# Antibody mutations against a LuxR-family regulator

Our target was a two-component transcriptional regulator of the LuxR family from Bacteroidota, possibly just one domain of it. The site combined a largely polar stretch of loop with helices bearing hydrophobic side chains.

The target sequence: MKRIIIADDHSFIRLGIIQILKDEYPTVEITEVGDGESLIKTVIQQDFDLVITDLEMPGRSGLDALVQIKLIKPSLPVLVLSIYTEELYAVRVLKAGASG

The starting antibody Fv: VH: EVQLQESGPSLVKPSQTLSLTCSVTGDSITSFYWSWIRKFPGNKLEYMGYISGRGYTEYHPSLKSRISITRDTSKNQHYLQLSSVTTEDTATYYCANESLDYWGEGTLVTVSA VL: DIVLTQSPATLSVTPGDSVSLSCRASQSVYKMLHWYQQKSHESPRLLIKYTTQLDSGIPSRFSGSGSGTDFTLSINSVETEDFGMYFCQQSFEYPYTFGGGTKLEIK

Computed backbone of the complex, before any changes:
Amino acid sequence: MKRIIIADDHSFIRLGIIQILKDEYPTVEITEVGDGESLIKTVIQQDFDLVITDLEMPGRSGLDALVQIKLIKPSLPVLVLSIYTEELYAVRVLKAGASG
Amino acid sequence: EVQLQESGPSLVKPSQTLSLTCSVTGDSITSFYWSWIRKFPGNKLEYMGYISGRGYTEYHPSLKSRISITRDTSKNQHYLQLSSVTTEDTATYYCANESLDYWGEGTLVTVSA
Amino acid sequence: DIVLTQSPATLSVTPGDSVSLSCRASQSVYKMLHWYQQKSHESPRLLIKYTTQLDSGIPSRFSGSGSGTDFTLSINSVETEDFGMYFCQQSFEYPYTFGGGTKLEIK
């Protein structure tokens, strides 16, 4: 069973991602959080196979959350989603060393 | 290179609103989270709060009723307002980026009758 | 709030000495602990991020260690430009907090 955590404050995009994951992995367990602080605390407390995060969300940026997650759980894959200004966000993600 | 510069009055009377501007060059304020920090006499540092590129804010709980952080993206500036000040708000005020690795020069604000 | 307690409050040394500065957190901040230097009339300068990572341009005589609640900043062979205030800061949980500082001064 795949366990995935999704951090995104755009609810309709989150729903789309969840539907795609459920179609591909019907038994997937999905945890949703709406802010970066909740993302980090939940990743500390529970085991996941994948983190999906937006770069900008309430509480803490996804970029800062990515750095912290990699320090705590180095082998946990992190997929970063960018909806706006993709080139600018992609450059920042690459400089931070993100998986995505 | 990102650079930050605080500006505003250096003297504010008790019960008034302290208002400061942070001018950012070298990047767009819509791309980062931007922080305000103050340093009291006696070397105590306090993180006051932030504003994100999309306008999310979070404030130190002790300041929540008196603080406002806002922005003007057309001017690439963000602003600190602290209402109902007392002499205990006398401090050097800094703006900084999210990771606190870029700081402004700081501006001393004295609250005195 | 997570309280960071720095010790000693003041450390008097001769250039060339090696020193260690302590920061203790009231609860685990994992590795989300950072160190700053502040000289008189200057803004804080980031030295070490995430416990051990030297910031760009910081001399290798600075190093950091620790995890959880106990953290150390070490300066190998103090130089005259190193005198000033040193602060730790946690970024694990809002509100972010700073330690009370350690003053490094010439003996």
């Amino acid at each position: 069973m795949k366990r995935i955590i999704i951090a995104d404050d755009h609810s309709f995009i989150r729903l789309g991602i969840i539907q795609i994951l459920k179609d591909e992995y019907p038994t997937v367990e999905i945890t949703e959080v709406g802010d970066g602080e909740s993302l980090i605390k939940t990743v500390i407390q529970q085991d996941f196979d994948l983190v999906i995060t937006d770069l900008e969300m309430p509480g803490r940026s996804g970029l800062d959350a990515l750095v912290q997650i990699k320090l705590i759980k180095p082998s946990l894959p992190v997929l970063v989603l960018s909806i706006y200004t993709e080139e600018l966000y992609a450059v920042r993600v690459l400089k931070a060393g993100a998986s995505g | 290179e990102v650079q930050l510069q605080e500006s505003g009055p250096s003297l504010v009377k008790p019960s008034q609103t302290l208002s400061l501007t942070c001018s950012v060059t070298g990047d767009s304020i819509t791309s980062f989270y931007w922080s305000w920090i103050r340093k009291f006499p006696g070397n105590k540092l306090e993180y006051m709060g932030y504003i994100s590129g999309r306008g999310y804010t979070e404030y130190h709980p002790s300041l929540k009723s008196r603080i406002s952080i806002t922005r003007d993206t057309s001017k690439n500036q963000h602003y600190l307002q602290l209402s109902s000040v007392t002499t205990e708000d006398t401090a050097t005020y800094y703006c900084a980026n999210e990771s606190l690795d870029y700081w402004g020069e700081g501006t001393l604000v004295t609250v005195s009758a | 709030d997570i309280v960071l307690t720095q010790s000693p409050a003041t450390l008097s040394v001769t250039p060339g000495d090696s020193v260690s500065l302590s920061c203790r957190a009231s609860q685990s901040v994992y590795k989300m602990l950072h160190w700053y230097q502040q000289k008189s009339h200057e803004s804080p300068r980031l030295l070490i991020k995430y416990t051990t990572q030297l910031d760009s341009g910081i001399p290798s005589r600075f190093s950091g260690s620790g995890s959880g609640t106990d953290f150390t900043l070490s300066i190998n062979s103090v130089e005259t430009e190193d005198f000033g205030m040193y602060f730790c800061q946690q970024s694990f949980e809002y509100p972010y907090t700073f330690g009370g500082g350690t003053k490094l001064e010439i003996k």

All structures and outcomes here were computed, and none was checked at the bench. Numbering is sequential along each chain; antibody residues carry VH or VL, and unprefixed residues are the target's. Each variant was built on, and compared with, the best design so far, the template.

## VL Y30N

With VL Y30N, computed binding went down sharply. This CDR-L1 tyrosine had rested against I44, and the variant could not be placed reliably on the target. A small, polar amide probably made a poor cover for isoleucine.

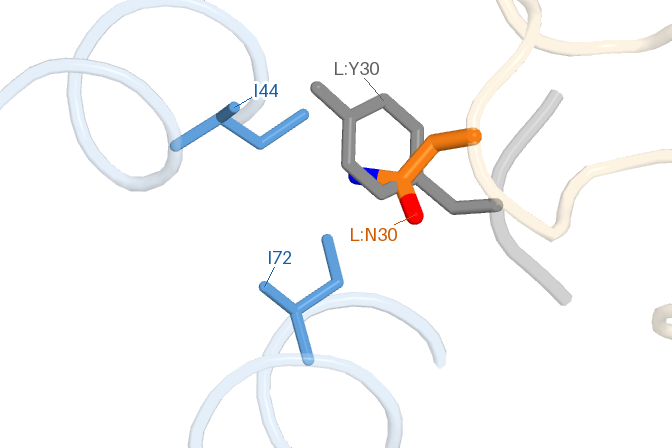
VL Y30N beside I44 and I72, with the old side chain gray, the new one orange and target residues blue, as in every close-up. The close-ups each come from a single predicted structure, whose polar contacts are dashed; a bond that most other predictions lack is treated as absent in the text.

## VL S91I

VL S91I, in CDR-L3, brought a large predicted loss. The serine's backbone had hydrogen-bonded to R60 and Q68, but no dependable complex emerged with isoleucine. Its branched, nonpolar side chain may have crowded this polar spot.

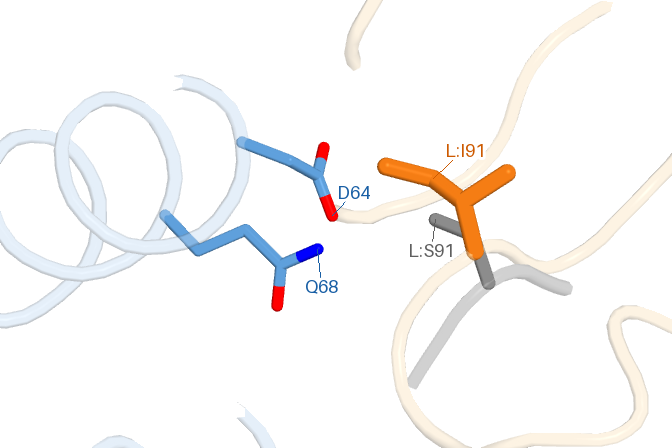
VL S91I with D64 and Q68.

## VL Y30M and VL F92D

Together, VL Y30M and VL F92D underperformed badly in silico. Both rings had packed against I44, and the VL F92 backbone had bonded to R60. The binding mode became uncertain. Burying aspartate against isoleucine would be costly, though we could not separate the two mutations.

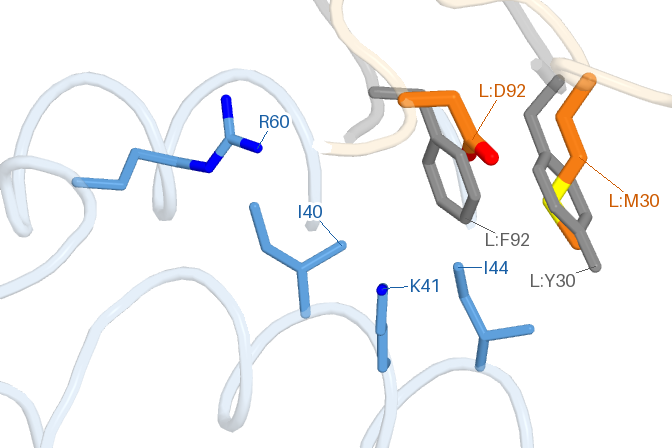
VL Y30M and VL F92D, overlaid on the earlier design's pose, with I40, K41, I44 and R60.

## VH Y56K

VH Y56K was expected to be a much weaker binder. In CDR-H2, the tyrosine had hydrogen-bonded to D9 and lain across E56, M57 and P58. Lysine gave no trustworthy pose, suggesting that a positive charge near these acids could not replace a broad ring.

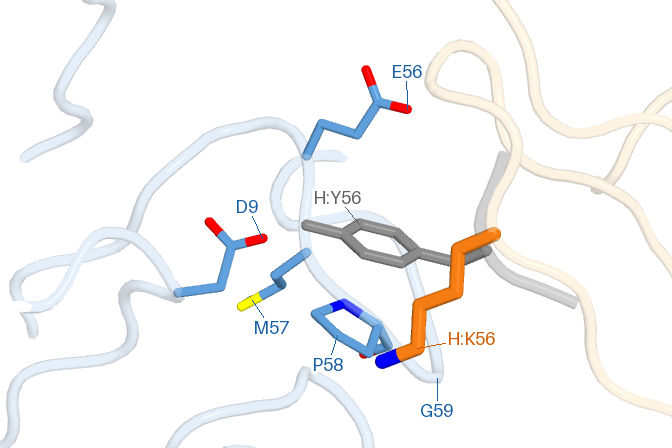
VH Y56K, overlaid on the earlier design's pose, with D9 and E56 through G59.

## VH Y33F and VL F92L

Pairing VH Y33F with VL F92L sent computed binding far down. VH Y33, in CDR-H1, had packed against E56, R60 and S61 and hydrogen-bonded to the M57 backbone. The pair removed its hydroxyl and a ring against I44; either could have accounted for the unresolved pose.

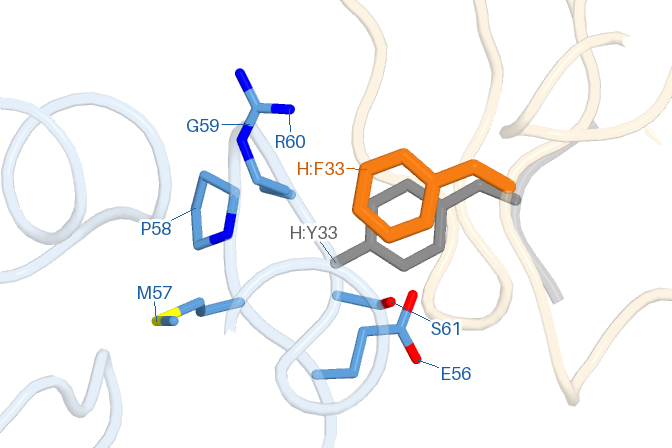
VH Y33F with E56 through S61.

## VH Y33L

A large predicted loss followed VH Y33L. Leucine had neither the flat ring that met the target loop nor a hydroxyl for the M57 backbone, which may explain why no credible complex formed.

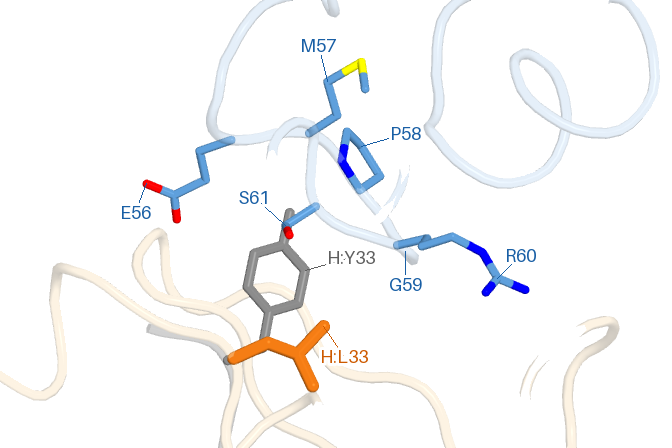
VH Y33L with E56 through S61.

## VL F92L

On its own, VL F92L strongly underperformed in silico, again without a reliable pose. Hydrophobicity alone apparently did not suffice against I44. Because this mutation was so damaging by itself, the earlier pair could not tell us what the VH Y33 hydroxyl was worth.

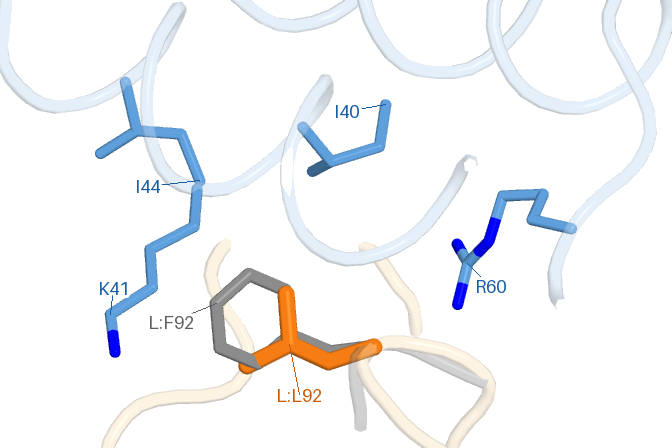
VL F92L with I40, K41, I44 and R60.

## VL Y94W

For VL Y94W, the prediction was much weaker binding. This CDR-L3 position had held E37 through a backbone hydrogen bond, which tryptophan could in principle keep. Yet the placement became doubtful, perhaps because the larger ring did not fit.

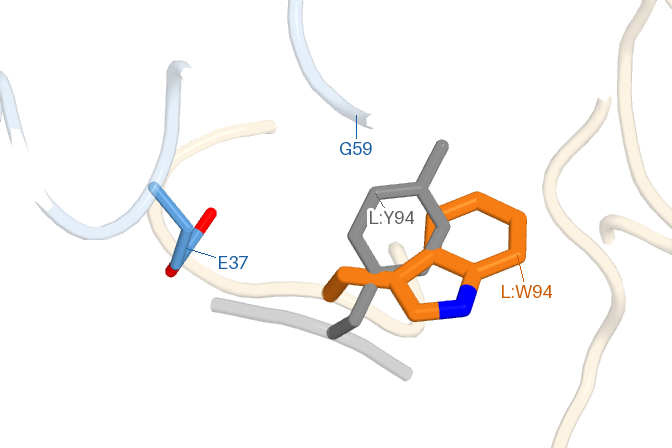
VL Y94W with E37 and G59.

## VH E58G

With VH E58G, computed binding went up, and this variant became the template. The CDR-H2 glutamate had only grazed G59, and glycine made no lasting contact, so the contacts did not explain the gain. Removing a charge near the acidic E37 may have helped.

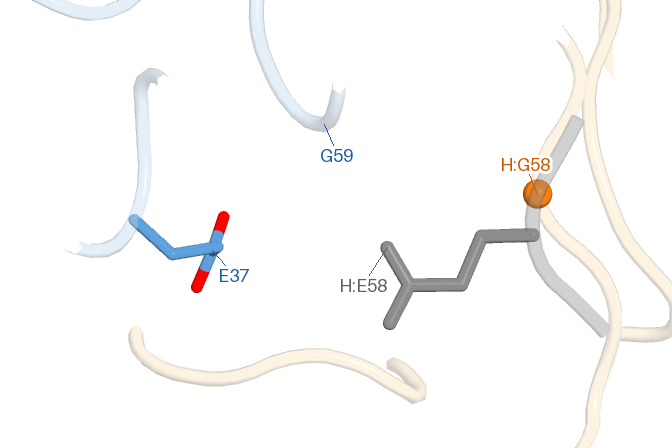
VH E58G with E37 and G59.

## VH Y33G

VH Y33G underperformed the new template by a wide margin in silico. Glycine left no side chain to pack against E56, R60 and S61 or reach M57, presumably opening a gap, and the model found no convincing pose.

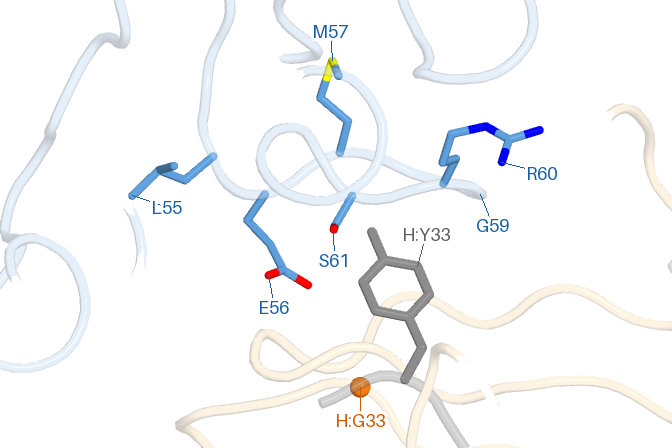
VH Y33G with L55, E56, M57, G59, R60 and S61.

## VH E98D

In CDR-H3, VH E98D caused a large predicted loss. Glutamate had hydrogen-bonded to both the side chain and backbone of S61, despite lying near the like-charged D64. Aspartate, one carbon shorter, held no steady contact, so reach appeared to matter. A new bond from VH Y33 to the G59 backbone did not compensate.

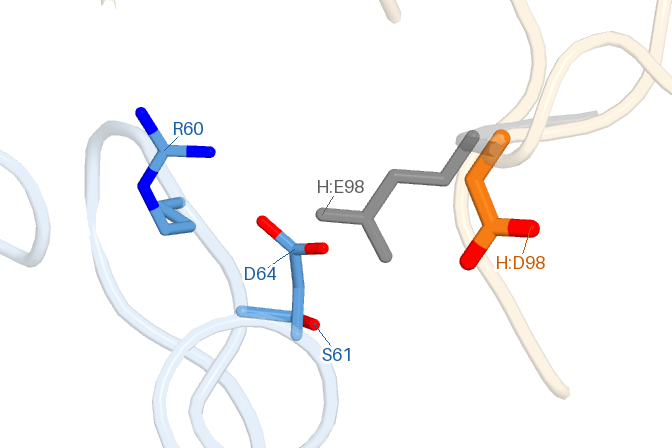
VH E98D with R60, S61 and D64.

## VH Y33K

VH Y33K was expected to be a weaker binder, though the drop was milder than with leucine or glycine. Lysine gave up the tyrosine's contacts but hydrogen-bonded to the G59 backbone, while VL Y94 gained packing on G59. A long hydrogen-bond donor seemed a partial substitute.

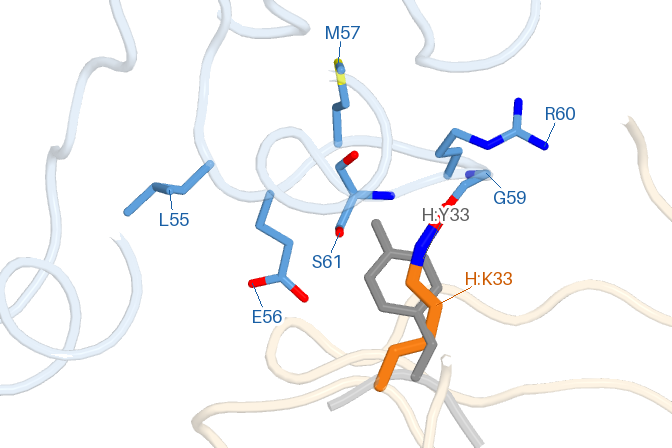
VH Y33K with L55, E56, M57, G59, R60 and S61.

## VL M32E

Computed binding fell steeply with VL M32E. The CDR-L1 methionine had packed against Q68, L71 and I72. Glutamate formed a salt bridge with R60 but lost I72, and the backbone bond to Q68 moved from VL S91 to VL F92. The bridge probably could not repay placing a charge against a hydrophobic patch.

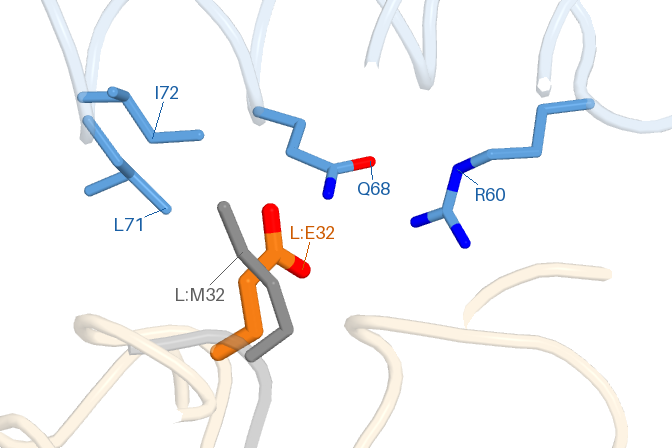
VL M32E with R60, Q68, L71 and I72.

## VH R54M

VH R54M left predicted binding about level, and the template stayed. The CDR-H2 arginine had formed salt bridges with D9 and D54 and a hydrogen bond to H10. Methionine lost these but kept the packing and its own backbone bond to E56, suggesting that the charge added little overall.

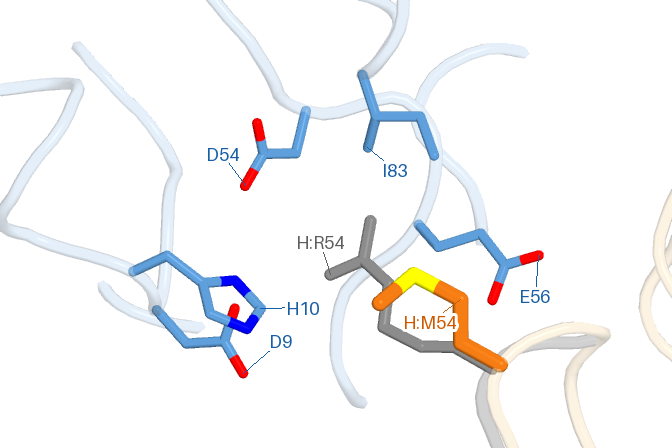
VH R54M with D9, H10, D54, E56 and I83.

## VH G53Y

VH G53Y outperformed in silico and was carried forward. In the template, this CDR-H2 glycine had hardly met E56; tyrosine made a backbone hydrogen bond to it. VH S52 also gained packing on E56, and VH F32 on L55. The ring may have acted indirectly, by settling the loops.

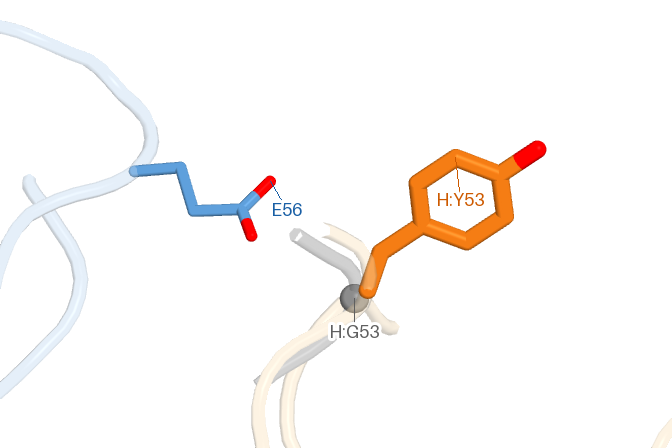
VH G53Y with E56.

## VL Y30F and VL Y50R

Combining VL Y30F with VL Y50R gave a predicted loss. Phenylalanine kept the packing on I44 and I72, arginine in CDR-L2 kept that on V67 and L71, and VH F32 picked up E56. These contacts offered no clear explanation. A charge beside hydrophobic residues was a plausible cause, but neither mutation was tried alone.

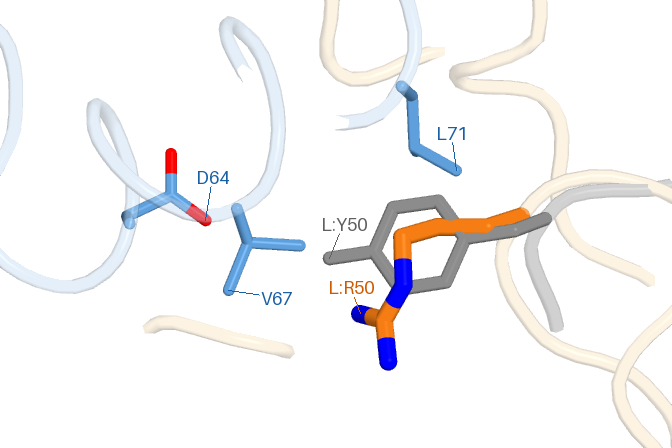
VL Y50R with D64, V67 and L71.

## VL S91N and VL Y94L

The variant with VL S91N and VL Y94L was expected to be a stronger binder, and became the template. Asparagine preserved the backbone bonds to R60 and Q68. Leucine kept the bond to E37 and added packing on E37 and G59. They may have fitted where isoleucine and tryptophan had not, but the credit belonged to the pair.

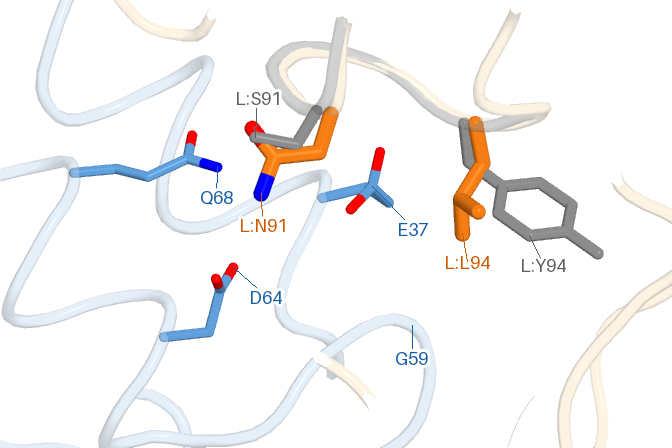
VL S91N and VL Y94L with E37, G59, D64 and Q68.

## VH F32V

VH F32V made no real difference to computed binding and was not kept. Valine lost this CDR-H1 position's packing on L55, so that contact was probably dispensable.

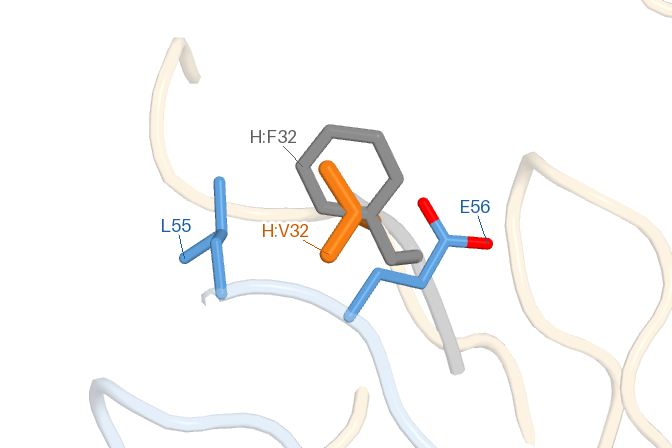
VH F32V with L55 and E56.

## The resulting design

The best design carried VH G53Y, VH E58G, VL S91N and VL Y94L. It far outperformed the start in silico, with a confidently modelled interface.

Its sequence: VH: EVQLQESGPSLVKPSQTLSLTCSVTGDSITSFYWSWIRKFPGNKLEYMGYISYRGYTGYHPSLKSRISITRDTSKNQHYLQLSSVTTEDTATYYCANESLDYWGEGTLVTVSA VL: DIVLTQSPATLSVTPGDSVSLSCRASQSVYKMLHWYQQKSHESPRLLIKYTTQLDSGIPSRFSGSGSGTDFTLSINSVETEDFGMYFCQQNFELPYTFGGGTKLEIK

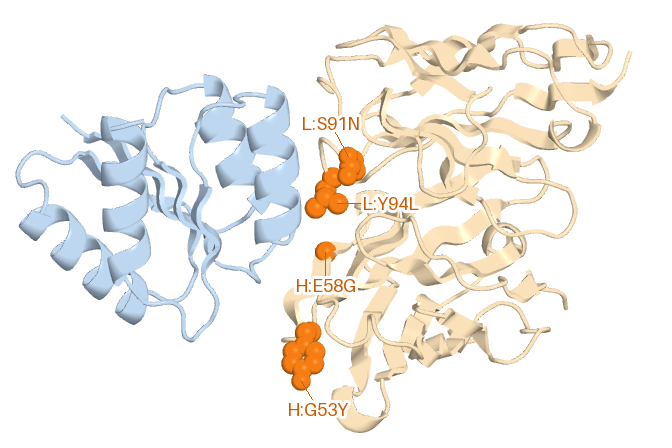
The whole final complex, with the target pale blue, the binder pale orange and side chains differing from the start as orange spheres.

## What this target wants

Along the loop from E56 to S61, the predictions favored tyrosines at VH 33 and VH 56 for packing and hydrogen bonding, and a glutamate at VH 98 long enough to reach S61. Nearby, they preferred VH Y53 and VH G58, while VH R54 and VH F32 were replaceable.

Over the helical I40, I44, V67, L71 and I72, they favored large, uncharged side chains: rings at VL 30 and VL 92, methionine at VL 32 and, less certainly, tyrosine at VL 50. For CDR-L3, whose backbone held E37, R60 and Q68, they supported a small polar residue at VL 91 together with leucine at VL 94.

They argued against shrinking the key rings, shortening VH E98, putting isoleucine at VL 91 or tryptophan at VL 94, and trading hydrophobic packing for a charge, even one that formed a salt bridge.